Interviewer: The target is a DUF413 domain-containing protein from Planctobacterium marinum: MQLEQGFVVAEPFRDQLNFPYGFGKSGDFSINEARLLATLGARLSKLEQGIVEPQNQVEEAFVDMCISMREPTTIVERLWRKYLRLTTTRRFHTLHGCSRVHSKDTGPTELVEEL

The starting nanobody is: EVQLLESGGGLVQAGDSLRLSCAASGRTSNITSMGWFRQAPGKEREFVAAIRWIGGSTYYADSVKGRFTISRDNAKNTVYLQMNSLKPEDTAIYYCAALARLRDGDYGGVISLVYWGQGTQVTVSS

Predicted starting complex, target first:
């Protein structure tokens, strides 16, 4: 079992919709952030959704951060929050850019609070 | 879109119990957990308790462990918060929250959504 930052390493993580050329070429992530996200994003998503059970205290703390919405305290926790903010903002921006409703600058009623 | 409807708040005496309910309706299939947050006058909103949809694991703030119990009825998409041994410091507006996480296929992005109820007042007098 391989660990990175205390997380079980799973399959590579990709987001071809929002980052078609990879995380490192987007300008949104440092080299280390892009590496960690590509290595861990699939595991983090599964842990958050409950598809897999946490295997250690680091993974348990990550799940707790997701559910309680507490402030992130580790590099991986901050990275996942950053990724979610970017993907959620892109969805929000796309809706605003395609709809006259967003020209009124209405706040989201169903969108994520900044985590 | 998900709508959350809270009920069960009220005014009680210290040591009493209350049971809050939160029913989710609408597009509930992507909910991964539901729970409760509270906000007292002059304070920031704080986590109280949550339950995961898959696996049913429960999570509690330290201040309520042993006194509050969260449970769910998946057939009704409803969570309950049993609040025992209530204290004046438990006085707050209690908000139901539902977390939804969406992934667009194996290679699509993860979208994070949080839905909030309107809140229900719980007041505990000494």
């Amino acid at each position: 079992m391989q660990l990175e930052q205390g997380f079980v390493v799973a399959e590579p993580f990709r987001d071809q919709l929002n980052f078609p050329y990879g995380f490192g070429k987007s300008g949104d992530f440092s080299i280390n952030e892009a590496r960690l996200l590509a290595t861990l994003g699939a595991r983090l998503s599964k842990l958050e959704q409950g598809i897999v059970e946490p295997q250690n205290q680091v993974e348990e703390a990550f799940v707790d951060m997701c559910i309680s919405m507490r402030e992130p305290t580790t590099i991986v926790e901050r990275l996942w929050r950053k990724y979610l903010r970017l993907t959620t903002t892109r969805r929000f921006h796309t809706l605003h850019g395609c709809s006259r409703v967003h020209s009124k600058d209405t706040g989201p009623t169903e969108l994520v609070e900044e985590l | 879109e998900v709508q959350l409807l809270e009920s069960g708040g009220g005014l009680v005496q210290a040591g009493d119990s209350l049971r809050l309910s939160c029913a989710a309706s609408g597009r509930t299939s992507n909910i991964t957990s539901m729970g409760w947050f509270r906000q007292a006058p002059g304070k920031e909103r704080e986590f109280v308790a949550a339950i995961r949809w898959i696996g049913g694991s429960t999570y509690y703030a330290d201040s309520v462990k042993g006194r509050f119990t969260i449970s769910r009825d998946n057939a009704k998409n409803t969570v309950y918060l049993q609040m025992n041994s209530l204290k004046p410091e438990d006085t707050a507006i209690y908000y139901c929250a539902a977390l939804a996480r969406l992934r667009d296929g194996d290679y699509g992005g993860v979208i994070s959504l949080v839905y909030w109820g309107q809140g229900t007042q719980v007041t505990v007098s000494s």

Where do they meet?

Designer: Numbering sequentially along each chain, the binder's CDR2 and framework lie against the target's helical Val63, Ile67 and Ser68. CDR3 reaches target Glu48, Met69, the loop around Phe13, and a helix bearing Trp80, Tyr83 and Leu84. All structures and outcomes here are computed, and none has experimental confirmation.

Interviewer: Is predicted binding preserved, improved or reduced by Arg52Leu with Leu99Ile?

Designer: Improved, so this becomes the current lead. In CDR2, Arg52 hydrogen-bonds to target Leu47's backbone and rests on target Val63 and Ile67, which leucine only grazes. Position 99, in CDR3, keeps target Met69. Binder Ala50 gains target Ile67, and binder Tyr59 gains a hydrogen bond to target Glu60. Losing the bulky arginine may let CDR2 settle, though neither change is isolated.

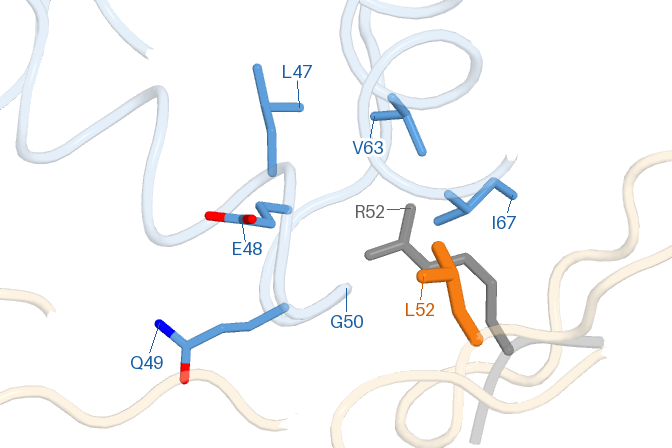
Arg52Leu near target Leu47, Val63 and Ile67, with the old side chain gray, the new one orange and target residues blue. The close-ups each come from a single predicted structure, whose polar contacts are dashed; a bond that most other predictions lack is treated as absent in the text.

Interviewer: Is the mutant with Val110Phe, Ile111Leu and Ser112Leu predicted to bind more strongly?

Designer: No, it appears to bind more weakly. In CDR3, Val110 nestles among target Phe13, Trp80, Tyr83 and Leu84, its backbone hydrogen-bonding to target Tyr83 and Thr87. Phenylalanine loses Phe13 and those bonds. Binder Leu111 adds target Arg91, but binder Leu112 loses a backbone hydrogen bond to target Thr88, and the nanobody shifts. The larger side chains may crowd this stretch.

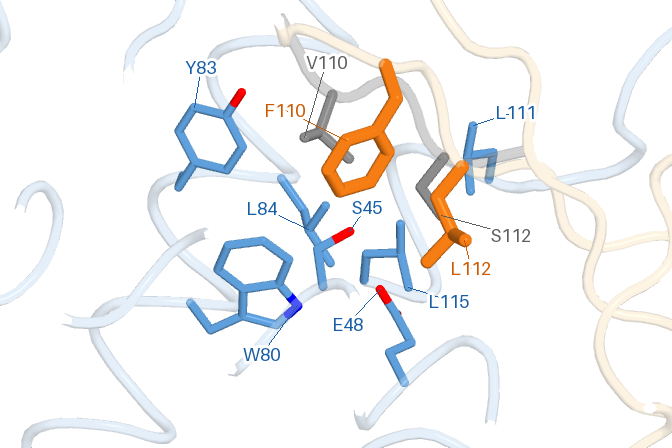
Val110Phe and Ser112Leu near target Trp80, Tyr83 and Leu84.

Interviewer: Are Thr32Val, Gly55Lys and Val110Pro together harmful or helpful?

Designer: Very harmful, the prediction says. Position 32, in CDR1, still touches target Gln49, and CDR2's new Lys55 forms a salt bridge with target Glu53. But binder Pro110 loses target Trp80, Tyr83 and Leu84 and the backbone hydrogen bonds, and the binder moves. Proline restricts the backbone and lacks an amide hydrogen, making it my main suspect.

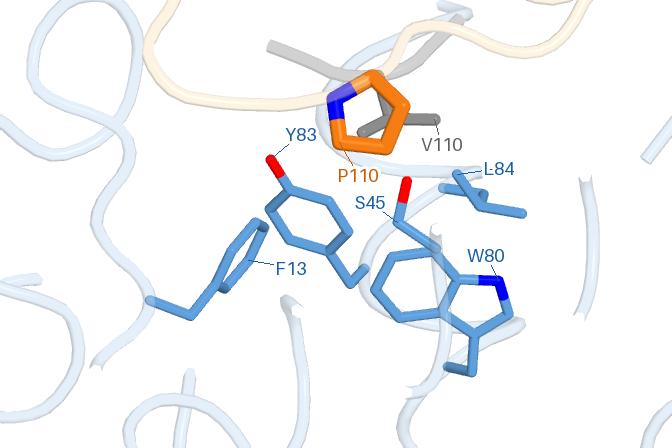
Val110Pro with target Phe13, Ser45, Trp80, Tyr83 and Leu84.

Interviewer: I only have budget for predicted improvements. Does Thr32Gln with Ile54Asn and Ile99Val qualify?

Designer: It doesn't; expected binding falls sharply, with no reliable placement on the target. In the current lead, Thr32 touches target Gln49, Ile54 covers target Gly50 and Ile51, and Ile99 meets target Met69. A polar residue at 54 and a shorter one at 99 could weaken that packing, but I can't apportion blame.

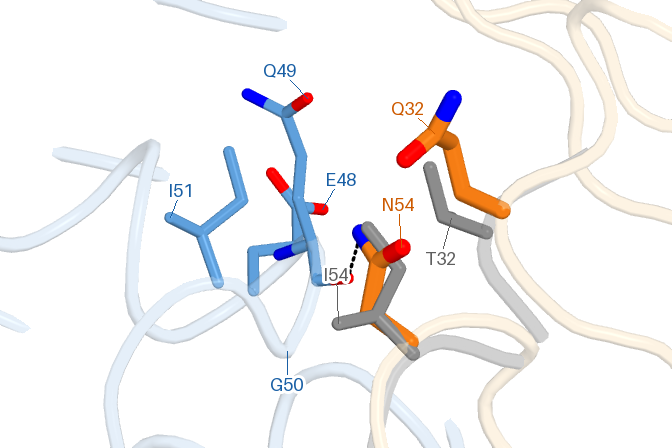
Ile54Asn and Thr32Gln with target Gln49, Gly50 and Ile51.

Interviewer: Is Arg101Met a stronger or weaker binder than the current lead?

Designer: Stronger, as modelled, and it carries forward. This CDR3 arginine forms a salt bridge with target Glu48; methionine gives that up but lies against both Glu48 and target Gln49. Packing along their side chains may be worth more than a charge pair that competes with water.

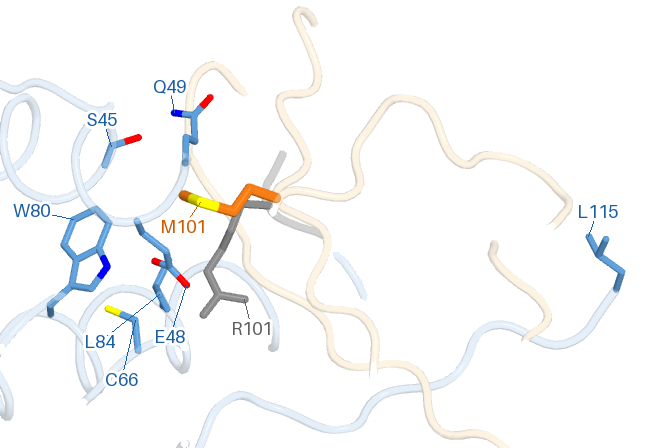
Arg101Met beside target Glu48 and Gln49.

Interviewer: What does Gly108Ala do to predicted binding?

Designer: It leaves it about level, so glycine stays. This CDR3 position skims target Arg14 and Asp15 before, and Asp15 and Leu17 after. Binder Ile111 loses target Thr87, and the extra methyl seems to find little to hold.

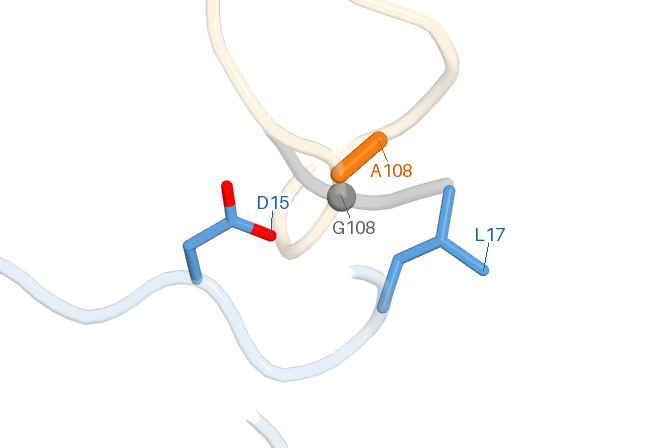
Gly108Ala near target Asp15 and Leu17.

Interviewer: Is Asn30Asp predicted to bind more strongly?

Designer: No, it appears comparable and isn't kept. Neither residue at this CDR1 position makes lasting contact with the target, so the added charge presumably has no partner.

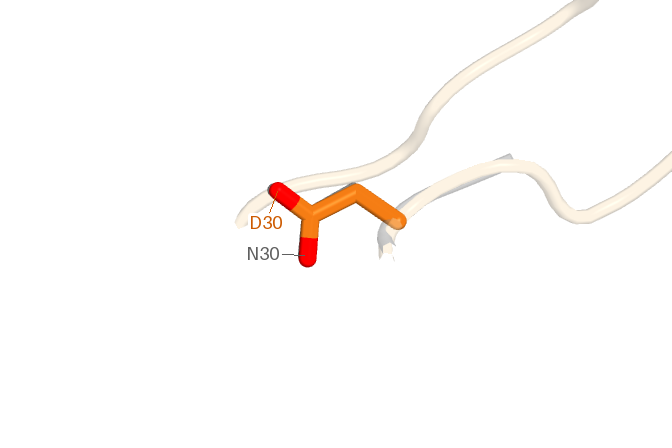
Asn30Asp, with no target residue close enough to draw.

Interviewer: Does Val114Ile help or harm?

Designer: Neither, by the prediction, so valine remains. Both branched hydrophobic residues sit against target Met69 from CDR3, and the extra carbon apparently adds little.

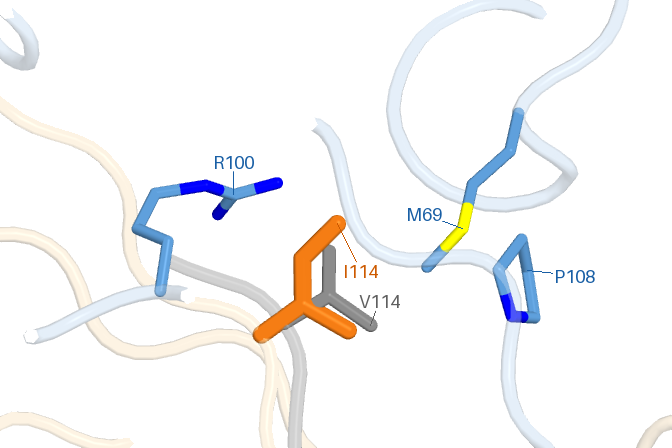
Val114Ile beside target Met69.

Interviewer: Does Tyr107Thr earn a place in my budget?

Designer: It doesn't; computed binding is flat, and tyrosine stays. In CDR3, Tyr107 only brushes target Asp15, while threonine brushes target Arg14, Asp15 and Gln16. The ring seems to contribute little here.

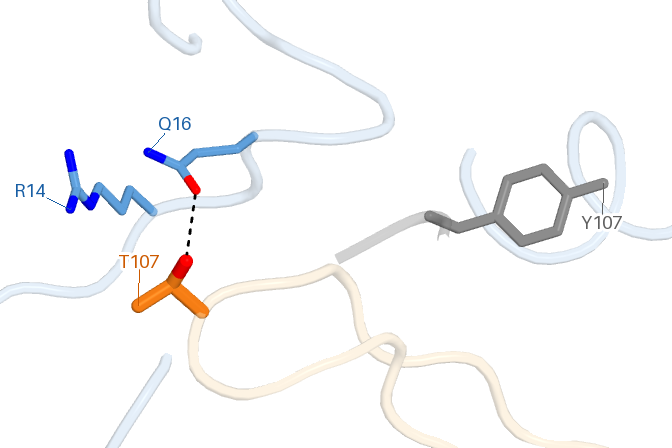
Tyr107Thr near target Arg14 and Gln16, with the old binder laid onto the new pose.

Interviewer: Is the mutant with Ala50Trp, Ser57Tyr and Val110Asp stronger or weaker than the current lead?

Designer: Far weaker in the prediction, with no trustworthy bound arrangement. In CDR2, Ala50 fits against target Ile67 and Ser57 just reaches target Glu53, so large rings might not fit. Aspartate also puts a charge where binder Val110 meets target Phe13 and Leu84, and burying charge is usually costly. Any of these could contribute.

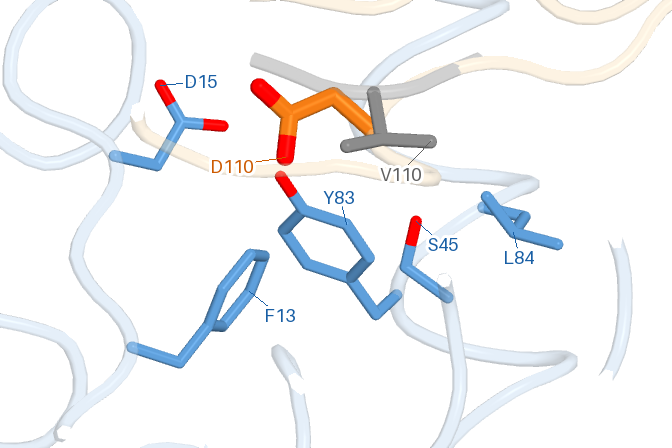
Val110Asp, laid onto the earlier design's pose, near target Phe13, Tyr83 and Leu84.

Interviewer: Do Met101Asn, Ser112His and Val114Gln preserve, improve or reduce predicted binding?

Designer: They reduce it greatly, and the binder is repositioned. Its Asn101 hydrogen-bonds to target Glu48 but loses target Gln49. Its His112 still meets target Leu84, and its Gln114 target Met69. Polar groups may suit these spots less than methionine and valine do, and histidine may be too large, but the surviving contacts don't explain so big a drop.

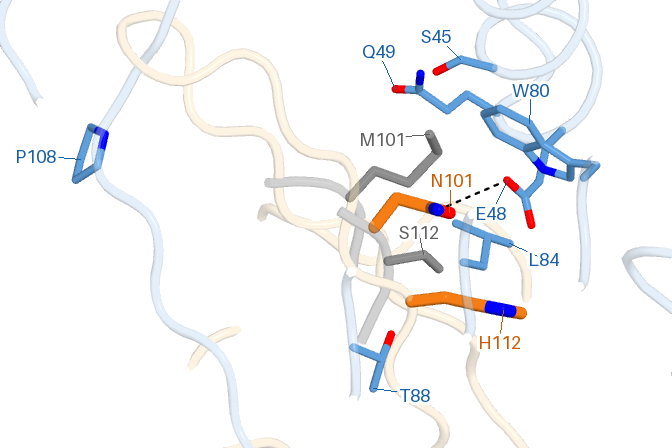
Ser112His and Met101Asn with target Glu48, Gln49 and Leu84.

Interviewer: Is Leu102Phe expected to bind more strongly?

Designer: Yes, it appears to, and it becomes the current lead. Its own contacts don't explain why: this CDR3 leucine grazes target Arg91, while phenylalanine has no consistent partner. Binder Arg103 gains a hydrogen bond to target Arg14's backbone and binder Tyr107 settles on target Gln16, although binder Arg45 nears the like-charged target Lys104. The ring may act by reshaping the loop.

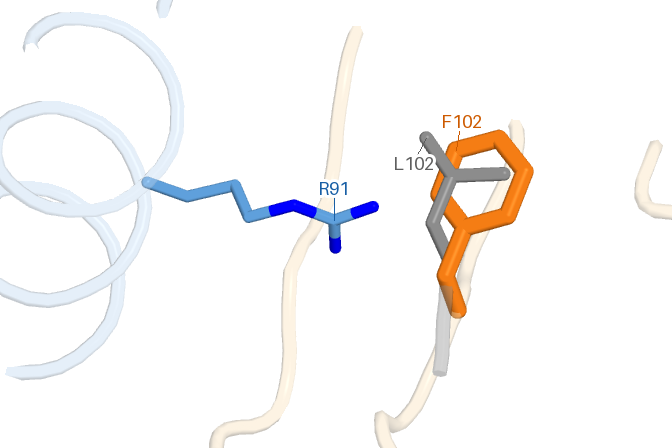
Leu102Phe near target Arg91.

Interviewer: Is Tyr59Met with Leu113Lys helpful or harmful?

Designer: Very harmful, apparently; the prediction finds no convincing complex. CDR2's Tyr59 hydrogen-bonds to target Glu60 and spreads across target Val63, Asp64 and Ile67, while methionine has neither hydroxyl nor ring. Lysine puts a charge where CDR3's Leu113 rests on target Phe92. Either loss could matter.

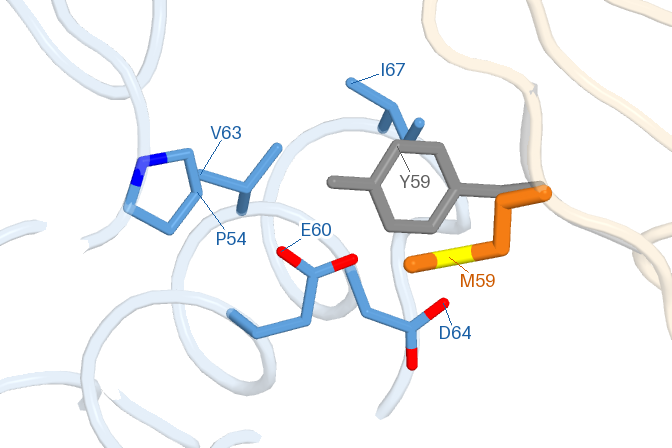
Tyr59Met, laid onto the earlier design's pose, with target Glu60, Val63, Asp64 and Ile67.

Interviewer: Would Gly55Lys, Arg103Val and Ile111Ala together qualify for my budget?

Designer: They would; predicted binding rises, and all three carry forward. Binder Lys55 forms a salt bridge with target Glu53 where glycine only skimmed target Gly50. Binder Val103 gives up target Phe13 and Arg14, lightly touching target Ser45 and Gln49. Binder Ala111 keeps target Thr88 but releases Thr87 and Arg91.

Elsewhere, binder Ser112 regains its backbone hydrogen bond to target Thr88. Binder Arg45's like-charge encounter disappears, as does binder Asp104's salt bridge with target Arg91. Smaller side chains may help CDR3 seat itself, though no change earns sole credit. Lys55's presence here also suggests it wasn't the main trouble in the proline mutant.

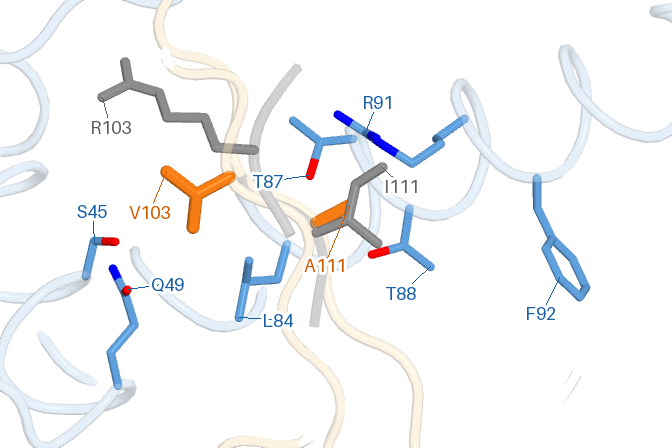
Ile111Ala and Arg103Val with target Ser45, Gln49, Thr88 and Arg91.

Interviewer: With Tyr59Gly, Ile99Thr and Gly109Ala, is the binder stronger or weaker than the current lead?

Designer: Much weaker, as computed, and it can't be placed reliably. Glycine removes the tyrosine that engages target Glu60, Val63 and Ile67. Threonine brings polarity beside target Met69, and alanine may constrain CDR3 where glycine skims target Asp15, Asn18 and Tyr83. Both mutants lacking Tyr59 fare badly, which suggests it matters, though each carries other changes.

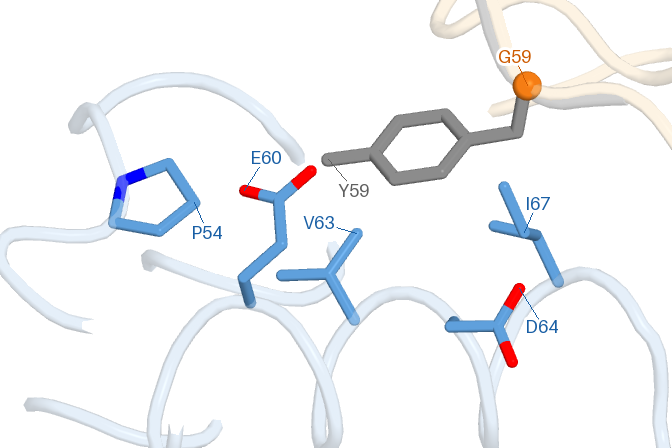
Tyr59Gly, laid onto the earlier design's pose, with target Glu60, Val63 and Ile67.

Interviewer: Is predicted binding preserved, improved or reduced by Asn30Asp with Tyr107Thr?

Designer: Preserved, so the current lead stands. Binder position 30 still has no regular partner. Binder Tyr107 now touches target Gln16 and Leu17 and shares a backbone-to-backbone hydrogen bond with Gln16. Threonine keeps all of this, so the ring again seems dispensable.

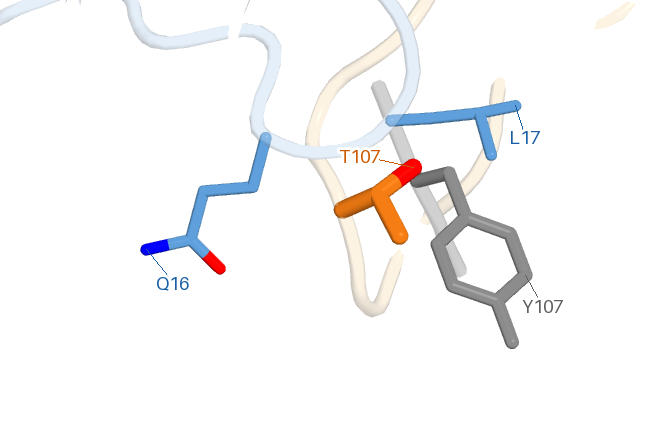
Tyr107Thr beside target Gln16 and Leu17.

Interviewer: Which design comes out best overall?

Designer: The one carrying Arg52Leu, Gly55Lys, Leu99Ile, Arg101Met, Leu102Phe, Arg103Val and Ile111Ala. It is predicted to bind far better than the start, with a confidently modelled interface in which its Phe102 now rests on target Arg91.

Its sequence is: EVQLLESGGGLVQAGDSLRLSCAASGRTSNITSMGWFRQAPGKEREFVAAILWIKGSTYYADSVKGRFTISRDNAKNTVYLQMNSLKPEDTAIYYCAAIAMFVDGDYGGVASLVYWGQGTQVTVSS

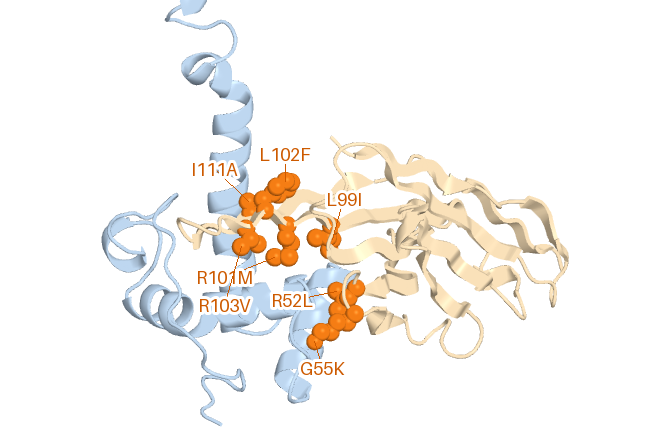
The whole final complex, with the target pale blue, the binder pale orange and side chains that differ from the start as orange spheres.

Interviewer: What does this target want from a binder?

Designer: The predictions favor a compact CDR3 segment along the target's helix: Val110 among target Phe13, Trp80 and Leu84, Ala111 and Ser112 at target Thr88, and hydrophobic Leu113 on target Phe92. Backbone hydrogen bonds to target Tyr83, Thr87 and Thr88 accompany that fit.

They also favor hydrophobic binder residues at 99 and 114 around target Met69, methionine at 101 across target Glu48 and Gln49, and phenylalanine at 102. In CDR2, the preferred design has small Ala50 on target Ile67, Tyr59 spanning target Glu60, Val63 and Ile67, and Lys55 paired with target Glu53. Binder positions 30, 107 and 108 tolerate the swaps tried.

On evidence from combined changes, the predictions argue against a ring, proline or charge at binder position 110, bulk at 50 or 112, polar replacements at 99, 113 or 114, and giving up Tyr59.